A tyrosine at the end of a beta strand marks the binding site on this target, the NIF system FeS cluster assembly NifU N-terminal domain-containing protein from an Acidobacteriota bacterium. The strands around it present a greasy isoleucine and valine alongside a charged arginine and lysine.

Target sequence: MNQYSETFLDHYRRPRNLGDLVDSDAVAIVHNEICGDVLRVAIAVEPDTEAERRRIIAIRFKAYGCAATIAVASVISEMVVGTRVADIDRIDDDDVVAALDGLPAGRIHAVVLGRAALREAIAQLS

Starting minibinder, 92 residues: SPSYSESVRRALKFVIRRLEEAFRELAEGELSPKMARMWRRHPAKIREIAGRIKQLLARVEALQKEPRVSRDKVTAITDEFFDLMEEYKALQ

The two are predicted to dock like this:
């Protein structure tokens, strides 16, 4: 059945990095037209570093959608702090699913949306 | 890959559609058993939400016409969108 792991429920109930980011370097908003989910991600990166080598130092998100969108955004936000902008795409869907200790196949759209928001925010830094 | 402005404008079109849909649902009033129940239980709050939807729609539409999309305005508008939709969901 559509049972969620304890890790998923923790991220849904106590989402990390929910909210606004003061003095962000980029803000992206994405949506899924089919399910109606909306996700906004704001990031800040290291100053004065070459764009490809800059590390994400802070991230915040807000979402309207299902529990999976919130939980996925929460875990992605933890995974990416300290990561180089150029290395973000090394985190694939399976990495996110594993970090949540599983995710029903019908909820993979939340992972796609979360990664899309991050990629769109990073695209602004160029 | 689309520019920042193009990406944001696409998402804001979706925000507009979601707000218009919510407004139409509220306008159904007693025509829907669910909406009739919401109106009976929360009449003042529903009127407040409907007014905020109209104000937010005007703000989003104005932002869509600006030559450059300000991050501060996107943040402020989407903050209100997220708050508003959560309050609307809680009535159900």
């Amino acid at each position: 059945m559509n049972q969620y792991s304890e890790t998923f429920l923790d991220h849904y109930r106590r989402p990390r990095n929910l909210g606004d980011l003061v003095d962000s370097d980029a803000v992206a908003i994405v949506h899924n037209e089919i399910c109606g989910d909306v996700l906004r991600v704001a990031i800040a990166v290291e100053p004065d570093t070459e764009a490809e080598r800059r590390r994400i130092i802070a991230i915040r998100f807000k979402a309207y959608g299902c529990a999976a969108t919130i939980a996925v955004a929460s875990v992605i936000s933890e995974m990416v702090v300290g990561t180089r902008v150029a290395d973000i795409d090394r985190i694939d869907d399976d990495d996110v699913v594993a970090a949540l200790d599983g995710l029903p196949a019908g909820r993979i759209h939340a992972v796609v949306l979360g990664r899309a928001a991050l990629r769109e925010a990073i695209a602004q830094l160029s | 890959s689309p520019s920042y402005s193009e990406s944001v404008r696409r998402a804001l079109k979706f925000v507009i559609r979601r707000l218009e849909e919510a407004f139409r649902e509220l306008a159904e009033g007693e025509l829907s058993p669910k909406m009739a129940r919401m109106w009976r239980r929360h009449p003042a709050k529903i009127r407040e939400i409907a007014g905020r939807i109209k104000q937010l729609l005007a703000r989003v539409e104005a932002l869509q016409k600006e030559p450059r999309v300000s991050r501060d305005k996107v943040t402020a508008i989407t903050d209100e969108f997220f708050d508003l939709m959560e309050e609307y969901k809680a009535l159900q």

Every structure and every effect on binding here is a computational judgement, and none is measured. The binder lays helix 1 across target Ile29 and His31, and helix 4 across target Val38, Arg40, Lys62 and Tyr64. Each design makes changes to the template, meaning the best binder so far.

The first design changes Ser7 to Pro, Arg17 to Ala and Phe82 to Tyr. Ser7 hydrogen bonds to target Glu120, Arg17 pairs with target Glu33, and Phe82 rests against target Val38, Arg40, Lys62, Ala63 and Tyr64. Modelled with the target, the variant is seemingly a far weaker binder, with no reliable placement. Proline may distort helix 1, alanine cannot keep the salt bridge, and the added hydroxyl may fit poorly, but these effects cannot be separated.

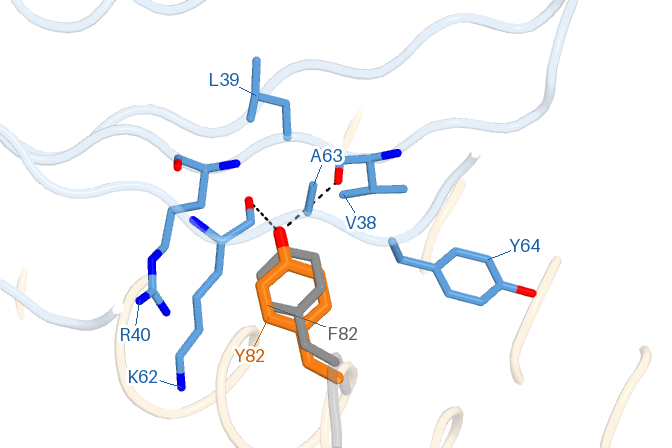
Phe82 to Tyr near target Val38, Arg40, Lys62 and Tyr64, with the old side chain gray, the new one orange and target residues blue. In every panel, a dashed line is a polar contact in that particular model; a bond that most other predictions lack is treated as absent in the text.

The next design changes Arg18 to Tyr and Lys89 to Gln. Arg18 hydrogen bonds to target Tyr64, while Lys89 has no lasting partner. With these changes, the complex is predicted to form about as readily. Tyr18 bonds to the backbone of target Gly36 and lies against target Val38 and Tyr64, which Gln89 grazes. Contacts lost by binder Ser7, Phe14 and Phe81 may offset the gains, and the template stays.

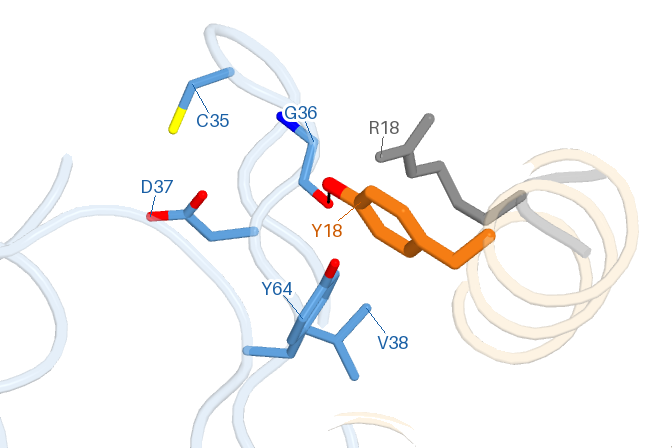
Arg18 to Tyr near target Gly36, Val38 and Tyr64.

Tyr4 to His, Ala11 to Leu and Arg18 to Glu all fall on helix 1. Tyr4 bonds to the backbone of target Val27 and touches target Gln124, Ala11 meets target Ile29, and Arg18 bonds to target Tyr64. Predicted affinity drops sharply. No dependable complex emerges, so contacts cannot show which change is responsible.

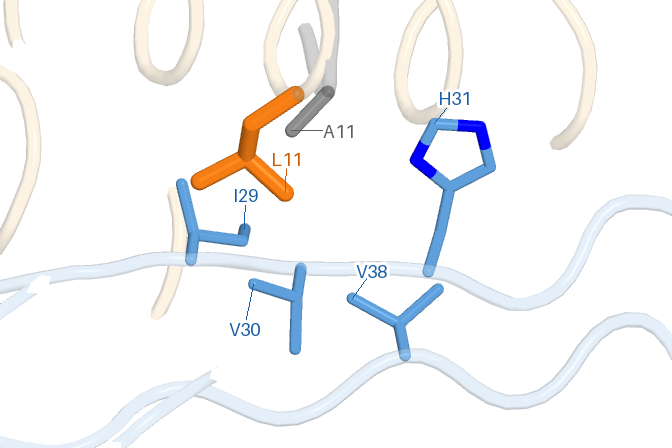
Ala11 to Leu, laid onto the template's pose, near target Ile29, His31 and Val38.

Phe14 to Glu and Phe81 to Ile replace two aromatic rings. Phe14 covers target His31, Glu33, Gly36 and Val38, and Phe81 also touches that valine. One would expect this variant to bind much more weakly than the template, and its position on the target is uncertain. A carboxylate probably suits neither the greasy valine nor the acidic glutamate, though Ile81 may contribute too.

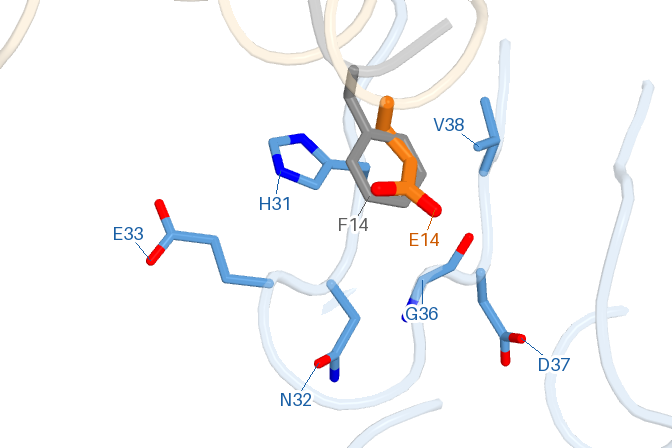
Phe14 to Glu near target His31, Glu33, Gly36 and Val38.

On helix 4, Asp79 to Glu comes with Phe82 to Asn. Asp79 forms salt bridges with target Arg40 and Lys62 but sits close to the like charge of target Asp20, while Phe82 spans the patch from target Val38 to Tyr64. The modelled variant appears a far weaker binder and finds no convincing pose. A small polar amide is probably a poor substitute for the ring, and the longer acid may add to the cost.

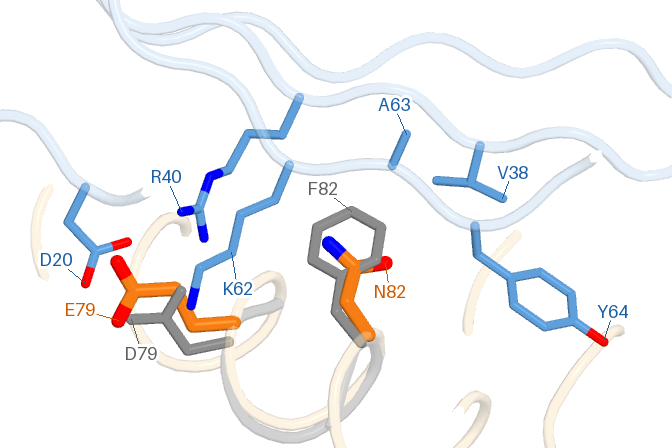
Phe82 to Asn and Asp79 to Glu, laid onto the template's pose, near target Asp20, Arg40, Lys62 and Tyr64.

Another design combines Val8 to Lys, Ala11 to Phe and Thr75 to Lys. Val8 and Ala11 both touch target Ile29, and the Thr75 backbone bonds to target Arg40. After these changes, the complex is predicted to form much less readily, with no trustworthy geometry. Charge beside the isoleucine, a bulky ring and repulsion from the arginine are all plausible causes.

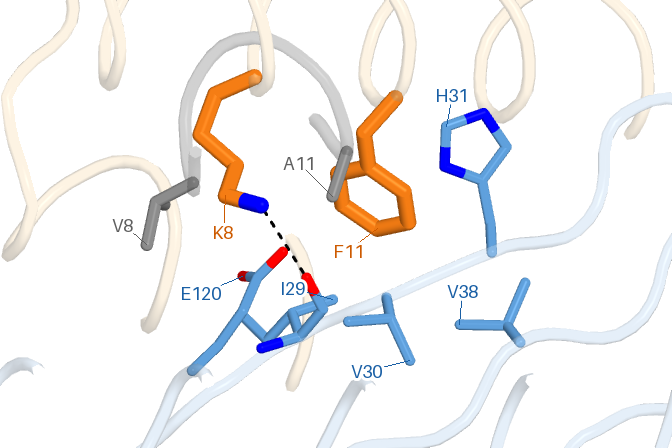
Ala11 to Phe and Val8 to Lys near target Ile29, His31, Val38 and Glu120.

Asp79 to Asn, made alone, alters the acid that pairs with target Arg40 and Lys62 next to target Asp20. Predicted affinity increases, and this design becomes the template. Asn79 hydrogen bonds to all three residues, so the neutral amide likely relieves repulsion from the aspartate while keeping the basic partners. Elsewhere, binder Arg10 pairs with target Glu120 and binder Lys89 reaches target Tyr64, while binder Thr78 leaves target Ile29.

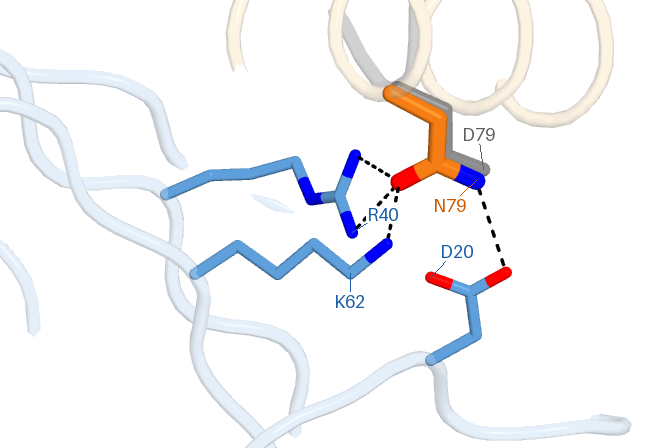
Asp79 to Asn near target Asp20, Arg40 and Lys62.

Ala11 to Leu, also alone, enlarges a side chain that touches target Ile29. One would expect the variant to bind far more weakly than the template. Leu11 still meets only that isoleucine, binder Phe81 loses target Val38, and binder Pro2 settles against target Glu120. In this template the extra bulk may shift the helices, although such modest contact differences hardly explain so large a drop.

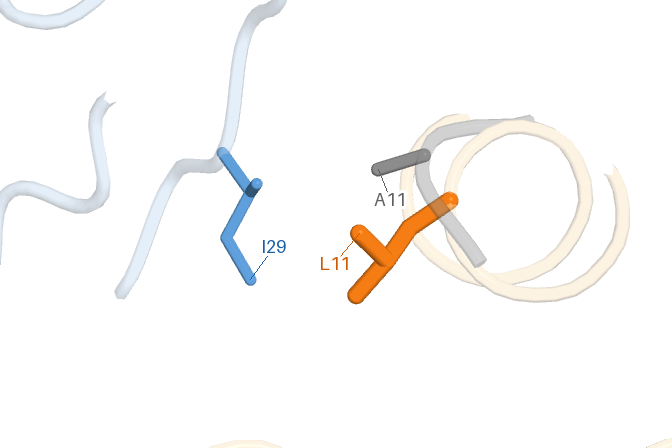
Ala11 to Leu beside target Ile29.

Arg18 to His changes a residue that now only brushes target Gly36 and Tyr64. In the modelled complex, the variant seems no different as a binder, and it is not kept. His18 bonds to the glycine's backbone and leans on the tyrosine, but binder Ser7 and Arg10 let go of target Glu120. As with tyrosine at this position, gains and losses appear to cancel.

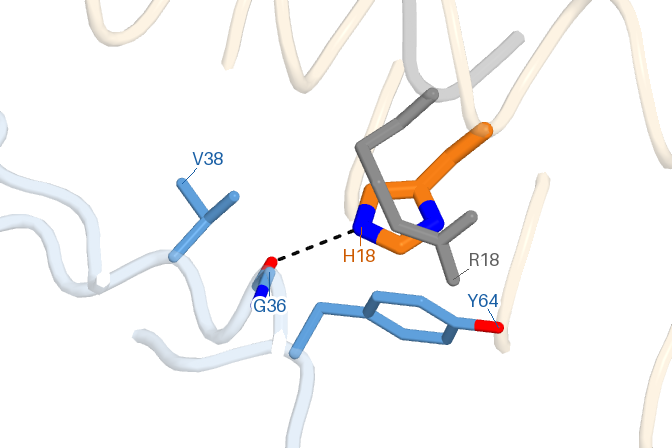
Arg18 to His near target Gly36, Val38 and Tyr64.

Ser7 to Asp replaces a hydroxyl that hydrogen bonds to target Glu120. Upon this change, the complex is predicted to form less readily. Asp7 puts a negative charge beside the glutamate, so repulsion is the likely cause. Binder Lys89 also loses target Tyr64.

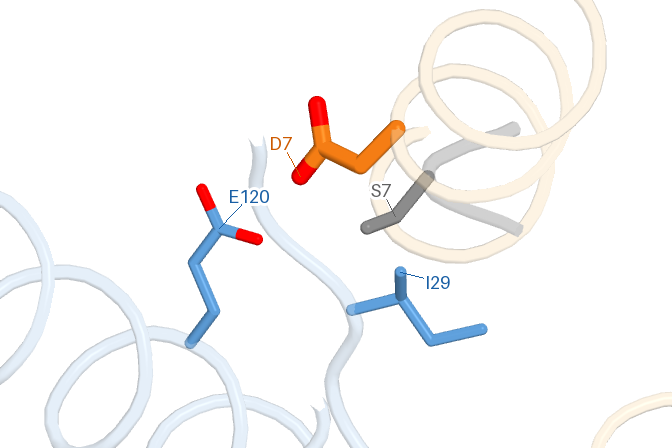
Ser7 to Asp near target Ile29 and Glu120.

Pro2 to Asn is paired with Ala11 to Val. Pro2 skims target Glu120, and Ala11 sits against target Ile29. Computed affinity decreases. Asn2 finds no stable partner, while Val11 spreads over target Ile29, Val30 and His31. Helix 1 gains other contacts too, but they may not repay the loss of binder Arg10's salt bridge and of packing by binder Phe81 and Lys89.

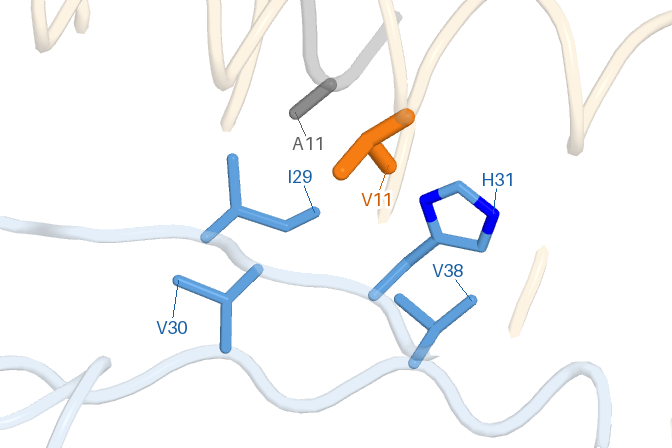
Ala11 to Val near target Ile29, Val30 and His31.

Asn79 to His and Glu86 to Lys come next. Asn79 bonds to target Asp20, Arg40 and Lys62, whereas Glu86 only just reaches target Ala63 and Tyr64. One would expect much weaker binding than the template's, and the model cannot place the variant with confidence. A histidine ring may not reproduce the amide's bonding geometry, and added positive charge may be unwelcome near this basic patch.

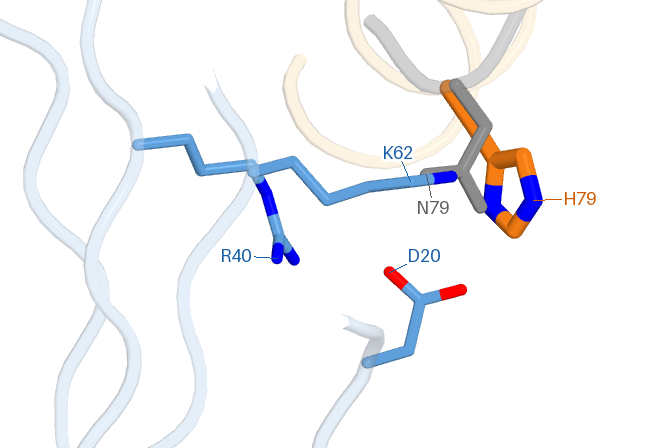
Asn79 to His near target Asp20, Arg40 and Lys62.

The following design changes Pro2 to Leu and Phe14 to Val. Pro2 lightly touches target Glu120, and Phe14 lies over target His31, Glu33, Gly36 and Val38. Modelled with the target, the variant seems about as good a binder, and the template stands. Leu2 makes a backbone hydrogen bond with target Ala123, and Val14 meets target Ile29, Val30 and His31. A smaller nonpolar residue can apparently find alternative packing here, at least alongside Leu2.

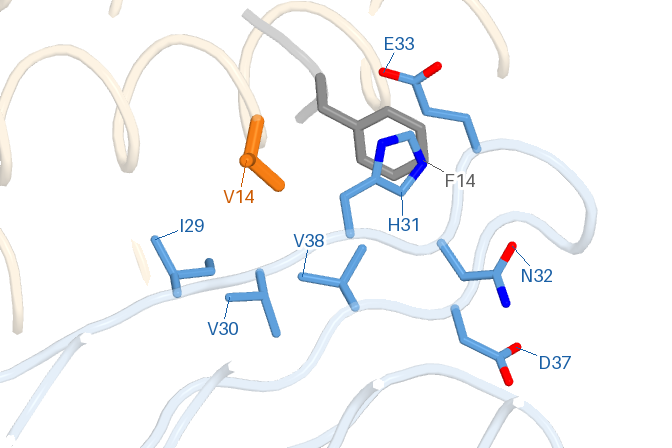
Phe14 to Val near target Ile29, Val30, His31 and Glu33.

Ser70 to Asp accompanies Thr78 to Ser. Ser70 lies in a loop with no persistent target contact, and Thr78 hydrogen bonds to target Arg40. With both changes, the complex is predicted to form far more readily, and this design becomes the template. Ser78 keeps the bond, and Asp70 stays clear of the target. The binder's N-terminus rearranges: Tyr4 moves from target Gln124 onto target Val27 and Ala28, and Ser1 replaces Ser7 and Arg10 as the partner of target Glu120. Losing a methyl may let the binder settle differently, or aspartate may stabilize the start of helix 4, but neither change is tested alone.

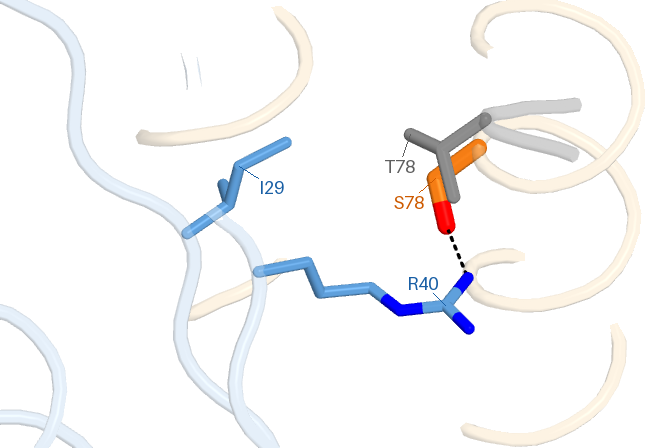
Thr78 to Ser near target Ile29 and Arg40.

Ala50 to Leu alters a helix 3 residue that does not engage the target. Predicted affinity is maintained, and the template is unchanged. Leu50 makes no steady contact either, which probably explains the indifference, although binder Tyr4 slips off target Arg40.

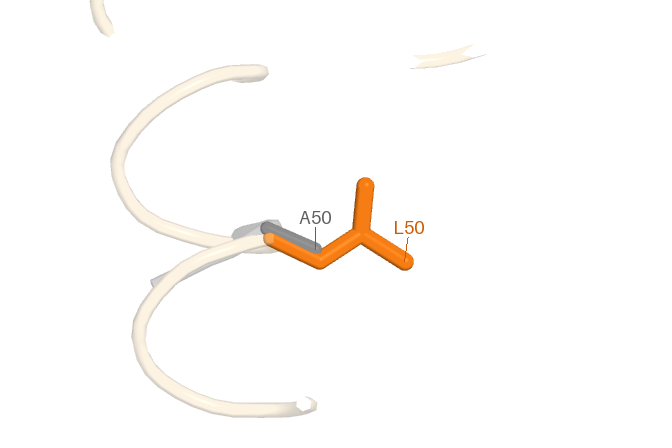
Ala50 to Leu, with no target residue close enough to draw.

Arg71 to Met, Phe82 to Tyr and Lys89 to Ala run the length of helix 4. Arg71 bonds to the target backbone at Ser24 and Asp25, and Lys89 does so at Gly65. Phe82 nestles among target Ile29, Val38, Arg40, Lys62, Ala63 and Tyr64. One would expect this variant to bind far more weakly, and no credible pose results. Neither methionine nor alanine can make those side-chain hydrogen bonds. Tyr82 again appears in a large loss, but again in company.

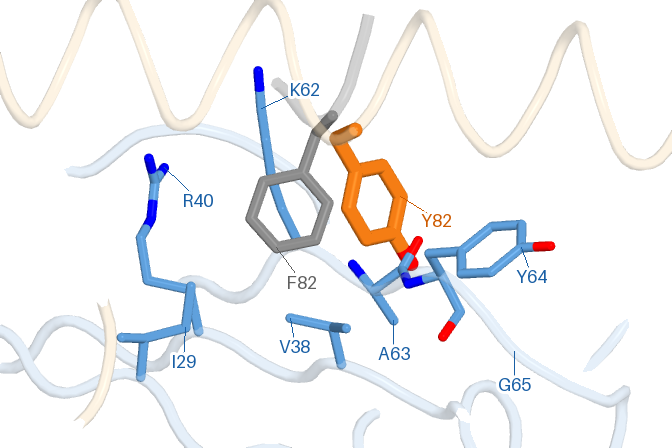
Phe82 to Tyr, laid onto the template's pose, near target Val38, Arg40, Lys62 and Tyr64.

Ala11 to Leu is then combined with Lys65 to Ala. In this template Ala11 only grazes target His31 and Val38, and binder Lys65, on helix 3, has no regular target partner. The modelled variant is seemingly a much weaker binder. Leu11 touches target Ile29, and Ala65 stays out of the interface. Despite some gains elsewhere, binder Ser1 loses target Glu120 and binder Tyr4 returns to target Gln124, so undoing the N-terminal arrangement may be the cost.

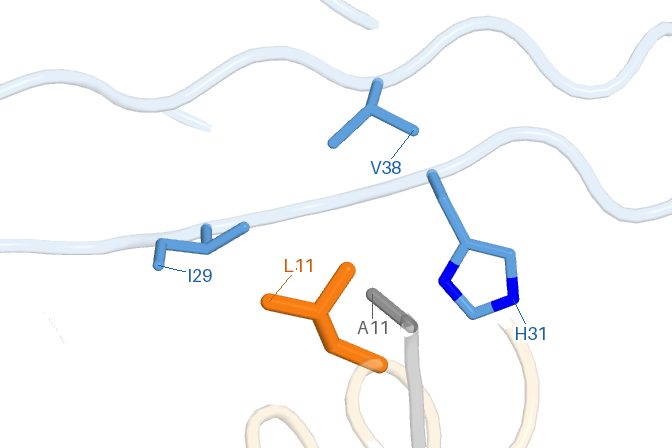
Ala11 to Leu near target Ile29, His31 and Val38.

Ala11 to Leu is also combined with Trp39 to Tyr and Ala50 to Leu. Ala11 makes the same light contact with target His31 and Val38, while binder Trp39, on helix 2, and Ala50 lie outside the interface. Upon these changes, the complex is predicted to form more readily, and the design becomes the template. Leu11 now packs against target Ile29, His31 and Val38 together. Binder Lys89 gains target Tyr64, while binder Ser7 and Val8 leave target Ile29. Tyr39 and Leu50 have no steady target contacts, but may adjust the helical bundle so that the leucine fits. The contacts do not show how.

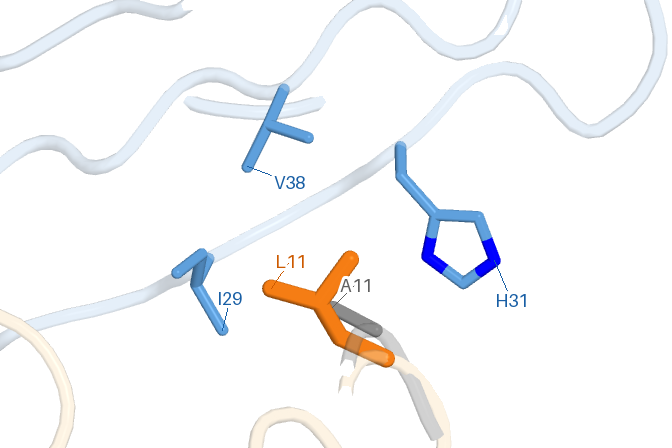
Ala11 to Leu near target Ile29, His31 and Val38.

This design is the best overall and is predicted to bind far better than the start. It carries Ala11 to Leu, Trp39 to Tyr, Ala50 to Leu, Ser70 to Asp, Thr78 to Ser and Asp79 to Asn.

Final sequence: SPSYSESVRRLLKFVIRRLEEAFRELAEGELSPKMARMYRRHPAKIREILGRIKQLLARVEALQKEPRVDRDKVTAISNEFFDLMEEYKALQ

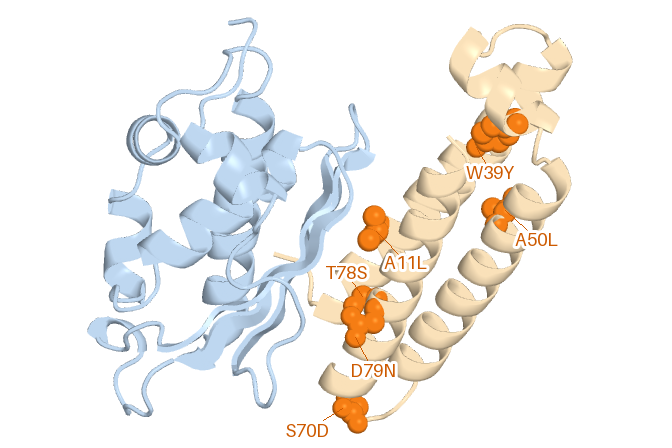
The whole final complex, with the target pale blue, the binder pale orange and side chains that differ from the start as orange spheres.

The predictions favor a binder that covers the target's strands with nonpolar side chains. Binder Phe82 is central, spanning target Ile29, Val38 and Tyr64, with binder Phe81 and Met85 beside it. On helix 1, Tyr4 covers target Val27 and Ala28, and position 14 appears to need a hydrophobic group, though not necessarily a ring. Leucine at binder position 11 depends on context: it is favored together with Tyr39 and Leu50, and accompanies large predicted losses everywhere else.

At the target's charged cluster of Asp20, Arg40 and Lys62, the predictions favor neutral hydrogen bonding groups, namely an amide at binder position 79 and a small hydroxyl at 78, the latter tested only with Asp70. Binder Arg71 and Lys89 hold the target backbone at either end of helix 4, while position 18 tolerates histidine or tyrosine without clear gain. The clearest thing to avoid is an acid facing target Asp20 or Glu120. Designs that put an acid at binder position 14 or replace Phe82 are also strongly disfavored, although that evidence comes only from combined changes.